A lone cysteine lies among the small, greasy and charged side chains of a mostly helical patch on our target, a cytochrome c5 family protein from Accumulibacter sp.

The target's sequence is: MKKANLARHRSRLPLAALLLGLFPLVSHAADRSGKEVVDTVCIACHGPGKDGAPKIGDIDAWKPRLQNGVAPLVNSAIGGHKGMPARGGMASLSDAEIRAAVNCMVGQTAGAAVKQH

The 72-residue minibinder starts as: SKEMIEFLLELGVQLFVRVLKKHDLKDPKVSKALRKLGKMFNEVKSSEDPEELAKEFKAYLKELEKKFLPNQ

Folding the sequences together gives this model.
């Protein structure tokens, strides 16, 4: 009895969530902004420079990594490498979200670095 | 739209990297132009209603490319 009720409960639960989520979750919820991704995922390592991560704003750290453009950085972030987990450690991030996040970090670094003559 | 803004921000980063690789930051013409690029980038990125800022940014990207990357 209780086990069957649990199965029916789960079926009703998705229907209730569907009614509540009809509205804002369909606004291309697949892609968060680069700023949102940086502020919620990337900043933990790239803010303080944890484990050798290039700090946002530290052009000297970013410049050698930019030698072949932004695309290799995006690909490396997607696949991961020693010291940086795949997708910054959040598997639910899309490739587009990671590209936007990398672009955001590089752009913030550009603005900060150029301020220092 | 949101997708257009993200595309323009991406173009801005690509342009910054191209100028950084081809030119010397010690040149005050270069550093001044890139400083303005970074300022406009941050204004577009942080604005809740960025469409007018994005138009200005797009126009500036065209100027920057023409001035500093004429063969590309």
């Amino acid at each position: 009895m209780k086990k069957a009720n649990l199965a029916r409960h789960r079926s009703r639960l998705p229907l209730a969530a569907l009614l509540l989520g009809l509205f804002p979750l369909v606004s291309h919820a697949a892609d968060r902004s680069g700023k949102e991704v940086v502020d919620t995922v990337c900043i933990a390592c790239h803010g303080p420079g944890k484990d050798g991560a290039p700090k946002i704003g530290d052009i000297d750290a970013w410049k050698p990594r930019l030698q072949n453009g932004v695309a290799p950085l995006v690909n490396s972030a997607i696949g991961g490498h020693k010291g940086m987990p795949a997708r910054g450690g959040m598997a639910s991030l899309s490739d587009a979200e990671i590209r936007a996040a990398v672009n955001c970090m590089v752009g913030q670094t550009a603005g900060a670095a150029v301020k220092q003559h | 739209s949101k997708e257009m803004i993200e595309f323009l921000l991406e173009l801005g980063v690509q342009l910054f990297v191209r100028v950084l690789k081809k030119h010397d930051l010690k040149d005050p013409k270069v550093s001044k132009a890139l400083r303005k690029l970074g300022k406009m980038f941050n204004e577009v990125k942080s604005s809740e209603d960025p469409e007018e800022l994005a138009k200005e940014f797009k126009a500036y990207l065209k100027e920057l490319e023409k001035k500093f990357l004429p063969n590309q």

Nothing here is measured: the structures are computed, and each mutation's effect is inferred from how a prediction rates the interface. Every mutation is in the binder, and each mutant is built on the best design so far. The starting design has no reliably predicted position on the target.

We begin with Glu3→Thr in the binder's first helix, where no contacts can yet be assigned. Set against the starting design, the mutant is predicted to bind about the same. Its placement is still uncertain, so we learn little about this position and keep Glu3.

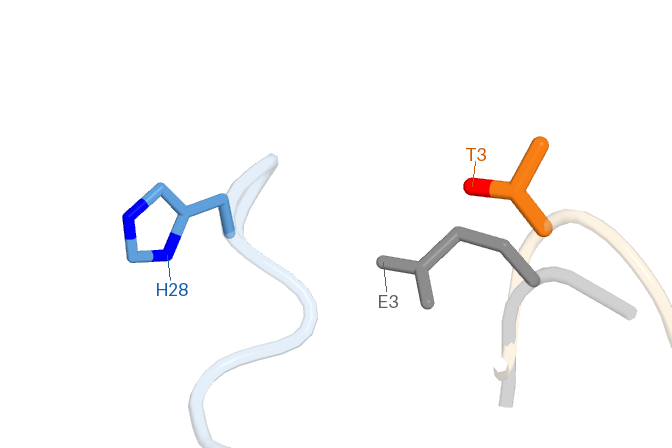
Glu3→Thr near the target's His28, with the old side chain gray, the new one orange and target residues blue, as in all the close-ups. The close-ups each come from a single predicted structure, whose polar contacts are dashed; the text goes by what most predictions agree on, which may be fewer bonds.

Leu20→Met changes another first-helix residue with no known partners. Once it is in the sequence, predicted affinity is higher, and this becomes the best design so far. The binder now takes up a definite position, with Met20 against the target's Ile59, Lys63 and Leu66. Methionine is unbranched and flexible, and may settle among these side chains more easily than leucine.

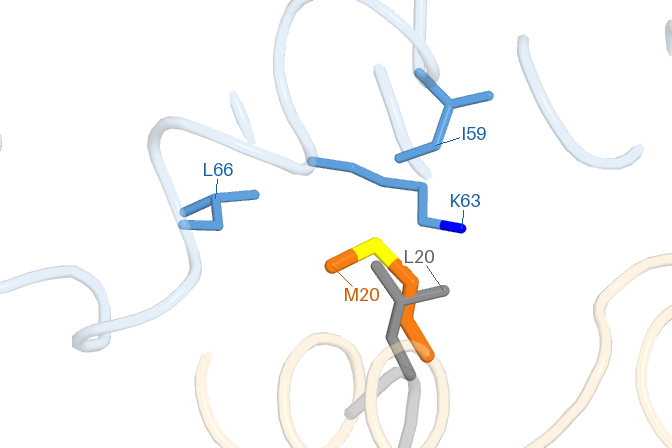
Leu20→Met with the target's Ile59, Lys63 and Leu66.

Phe16→Arg replaces a first-helix ring that rests on the target's Ile59 and Ala110. With it applied, modelled binding is greatly reduced, and the binder can no longer be placed reliably. A charged group is probably costly to bury against such nonpolar partners, so Phe16 stays.

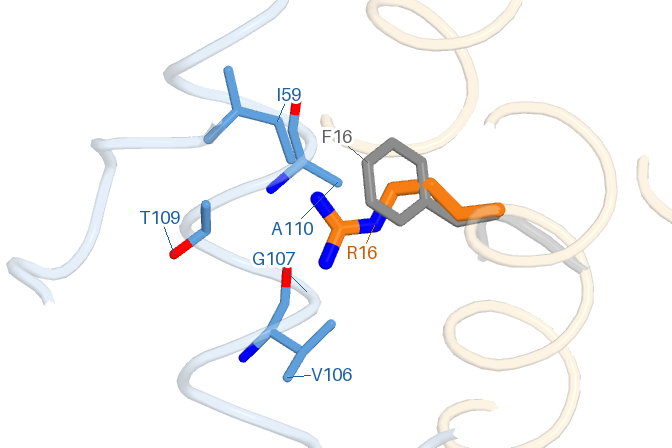
Phe16→Arg, overlaid on the earlier design's pose, with the target's Ile59, Val106 and Ala110.

Glu10→Asp and Lys21→Thr come together in the first helix. Glu10 forms a salt bridge with the target's Arg99 and touches its Asn103, while Lys21 lies against the target's Gln67 and hydrogen-bonds to its backbone. Compared with the best design so far, the mutant is expected to bind more weakly, and it is dropped. Its position is uncertain. Both new side chains are shorter and may fall short of their partners, but we cannot divide the blame.

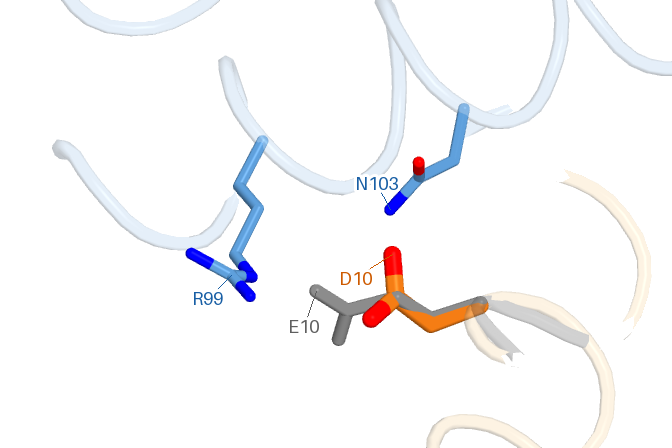
Glu10→Asp, overlaid on the earlier design's pose, with the target's Arg99 and Asn103.

Val13→Trp enlarges a first-helix residue that sits against the target's Asn103 and Val106. Once it is in, computed affinity is much lower, and no dependable arrangement emerges. Valine seems to fit close to the target's helix, where an indole ring could force the proteins apart. We keep Val13.

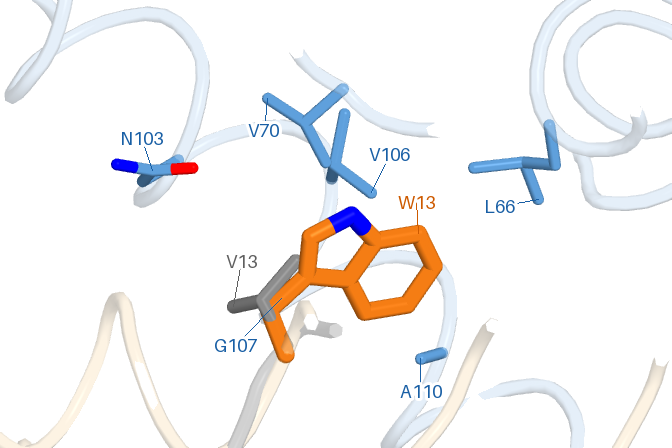
Val13→Trp with the target's Leu66, Val70, Asn103 and Val106.

Met20→Tyr returns to the residue lying against the target's Ile59, Lys63 and Leu66. With it applied, predicted binding is reduced, and the placement becomes doubtful again. Methionine outperforms both leucine and tyrosine, which suggests that a slender, adaptable chain matters more than bulk. Met20 remains.

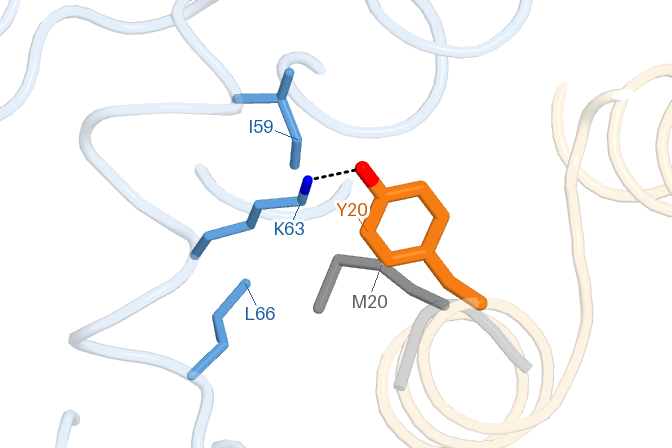
Met20→Tyr with the target's Ile59, Lys63 and Leu66.

Val13→Lys and Lys21→Asn alter the contact with the target's Asn103 and Val106 and the hydrogen bond to its Gln67 backbone. Next to the best design so far, this mutant is predicted to bind far more weakly, and neither mutation is kept. With two changes and no trustworthy structure, this result alone cannot say which is responsible.

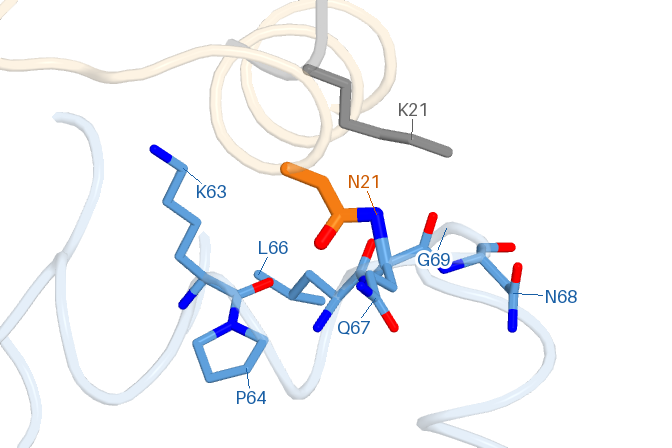
Lys21→Asn with the target's Lys63, Leu66, Gln67 and Gly69.

Val13→Lys by itself isolates the residue facing the target's Asn103 and Val106. Once it is in the sequence, expected affinity is much lower, again without a settled position, so Val13 stays. This mutation is enough to account for the previous loss, leaving the effect of Lys21→Asn unknown. Lysine and tryptophan are very different, but both are larger than valine, so space is probably tight. Burying lysine's charge may add to the cost.

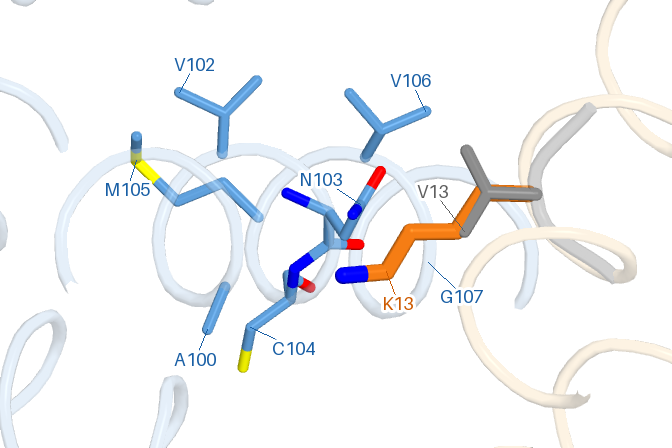
Val13→Lys, overlaid on the earlier design's pose, with the target's Asn103, Val106 and Gly107.

Phe16→Tyr adds just a hydroxyl to the ring that meets the target's Ile59 and Ala110. With it applied, computed binding is sharply reduced, and the binder loses its defined position. As with arginine, the likely trouble is a polar group giving up water without finding a hydrogen-bond partner. We keep phenylalanine.

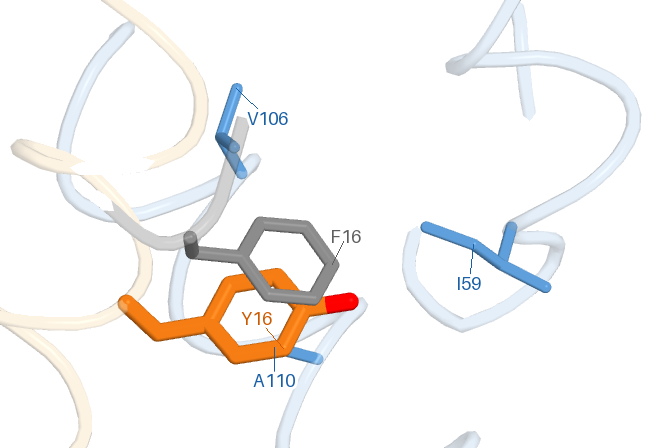
Phe16→Tyr with the target's Ile59, Val106 and Ala110.

Lys45→Ile and Ser46→Glu take us to the second helix. Lys45 lies against the target's Lys35 and Cys104, the lone cysteine of the patch, and Ser46 only grazes that same lysine. The mutant is predicted to bind far more tightly than the best design so far, and takes its place with both mutations.

Ile45 contacts the target's Lys35 and Gln108, while Glu46 lies along Lys35 and forms a salt bridge with it. Elsewhere, the binder's Glu6 gains a hydrogen bond to the backbone of the target's Gly34, and its Phe16 reaches the target's Val106. Removing a positive charge beside a target lysine and adding a negative one plausibly helps, though neither mutation can be credited alone.

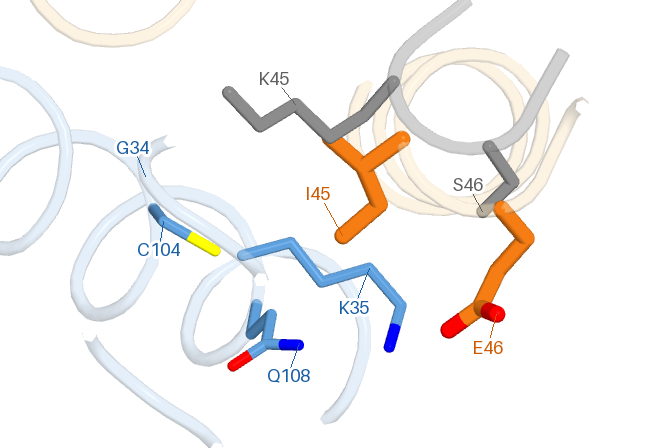
Lys45→Ile and Ser46→Glu with the target's Gly34, Lys35, Cys104 and Gln108.

Leu34→Ile reshapes a second-helix residue that just brushes the target's Ala110. Once it is in, modelled affinity is higher, making this the best design so far. Ile34 rests on the target's Val114, while the binder's Lys21 stops lying against the target's Gln67 but keeps its backbone hydrogen bond. The different branching may let the helix seat better, although contacts alone do not establish the cause.

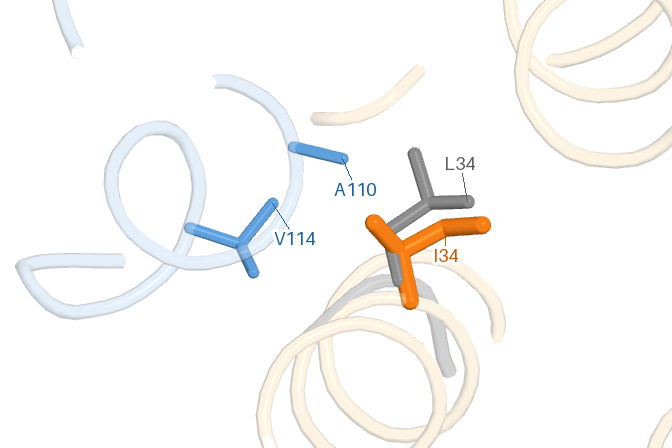
Leu34→Ile with the target's Ala110 and Val114.

Glu6→Arg and Glu10→Asn remove two acids from the first helix. Glu6 touches the target's Ser33 and Ala100 and hydrogen-bonds to its Gly34 backbone, while Glu10 pairs with the target's Arg99 and touches its Asn103. With both applied, predicted binding is greatly reduced, and the pair is discarded. Arg6 only skims the target's Asp31 and Arg32, Asn10 scarcely reaches its Asn103, and the binder's Ile45 loses the target's Lys35. Losing both polar anchors probably loosens the interface, but their shares are unknown.

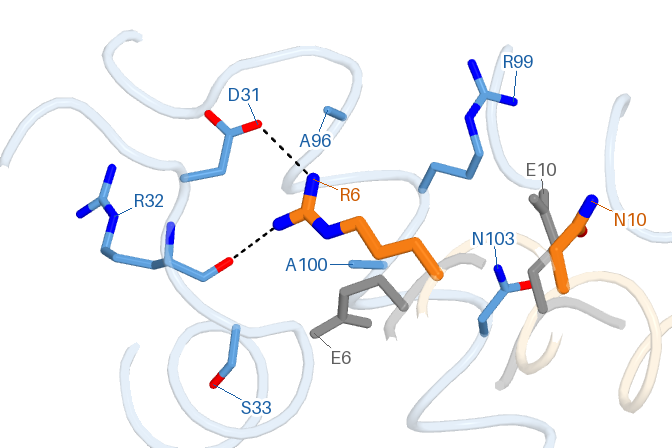
Glu6→Arg and Glu10→Asn with the target's Asp31, Arg32, Ser33, Arg99 and Asn103.

Glu10→Leu changes only the partner of the target's Arg99 and Asn103. Against the best design so far, the mutant is expected to bind much more weakly, so it is not kept. Leu10 still touches the target's Asn103 but loses its Arg99 entirely. Leucine is similar in size to glutamate, which points to the missing charge.

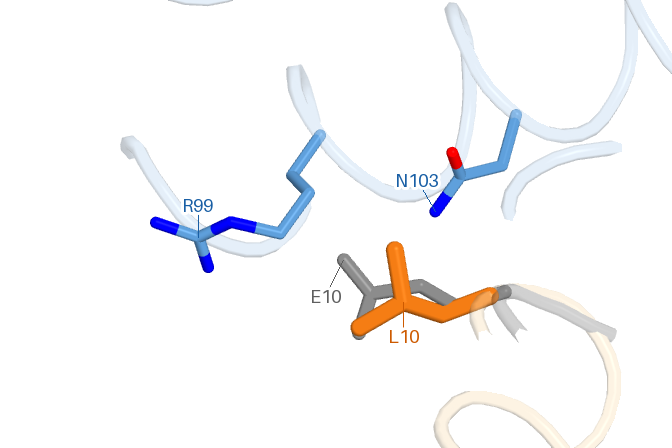
Glu10→Leu with the target's Arg99 and Asn103.

Glu10→Tyr puts an aromatic ring in place of that same salt-bridging side chain. Once it is in the sequence, computed affinity is lower, and Glu10 stays. Tyr10 also contacts only the target's Asn103. The contacts do not explain why it costs less than leucine, but both results suggest that packing cannot replace the salt bridge.

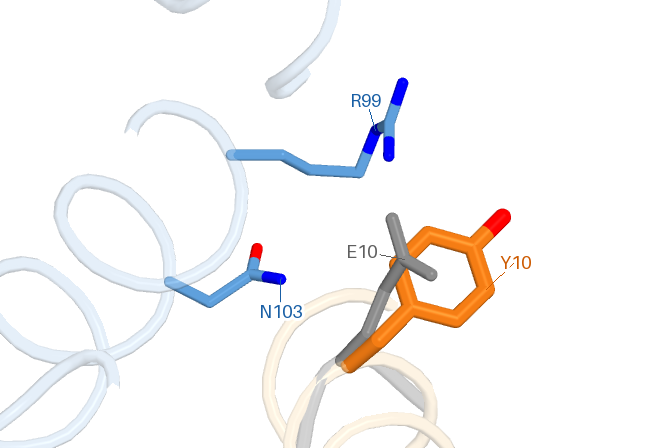
Glu10→Tyr with the target's Arg99 and Asn103.

Phe16→Trp enlarges the ring that now sits on the target's Ile59, Val106 and Ala110. With it applied, modelled binding is reduced, and we retain Phe16. Trp16 keeps these partners and adds the target's Leu66, so more contact need not mean a better fit. Its bulk or its polar ring NH may be awkward here. All three replacements bring a polar group that phenylalanine lacks.

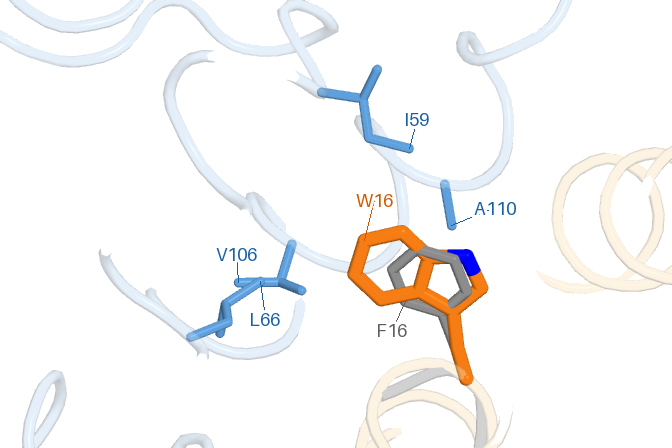
Phe16→Trp with the target's Ile59, Leu66, Val106 and Ala110.

Ile34→Ala trims the binder's side chain that rests on the target's Val114. Beside the best design so far, the mutant is predicted to bind about the same, and Ile34 is retained. Ala34 makes only glancing contact with the target's Ala110 and Val114. That contact with Val114 therefore seems dispensable, and the earlier gain may have come from removing an ill-fitting leucine.

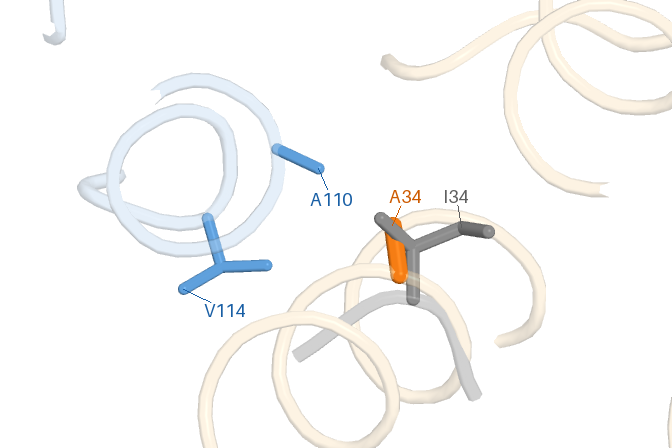
Ile34→Ala with the target's Ala110 and Val114.

Phe41→Tyr adds a hydroxyl to a second-helix ring lying on the target's Cys104 and Gly107. Once it is in, expected affinity is lower, so Phe41 stays. Tyr41 keeps the target's Gly107 but loses its Cys104, and the binder's Glu46 no longer lies along the target's Lys35. The hydroxyl probably shifts the ring and disturbs the packing nearby.

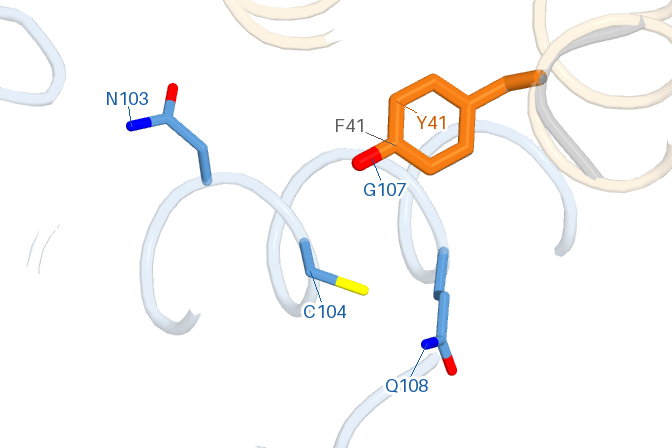
Phe41→Tyr, with the old binder overlaid on the new pose, and the target's Asn103, Cys104, Gly107 and Gln108.

The best design overall carries Leu20→Met, Leu34→Ile, Lys45→Ile and Ser46→Glu. It is predicted to bind far better than the start, with a confidently modelled interface.

Its sequence is: SKEMIEFLLELGVQLFVRVMKKHDLKDPKVSKAIRKLGKMFNEVIESEDPEELAKEFKAYLKELEKKFLPNQ

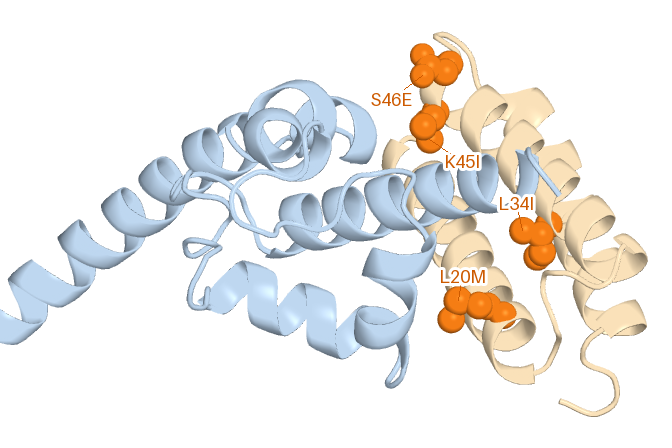
The final complex, with the target pale blue, the binder pale orange and the side chains that differ from the start as orange spheres.

Against this target, the predictions favor two helices with a closely fitted nonpolar center. That means a small valine at binder position 13 against the target's Asn103 and Val106, phenylalanine at 16 against its Ile59, Val106 and Ala110, flexible methionine at 20 beside its Lys63, and phenylalanine at 41 over its Cys104 and Gly107. Position 34 accepts isoleucine or alanine, with leucine less favored.

Around that center, the predictions favor glutamate at 10 for the target's Arg99, and isoleucine at 45 together with glutamate at 46 for its Lys35. The binder's Glu6 and Lys21 hydrogen-bond to the target's backbone, though neither is tested alone. The changes to avoid are large side chains at 13, polar groups or extra bulk on the rings at 16 and 41, a rigid tyrosine at 20, and loss of the salt bridge to the target's Arg99.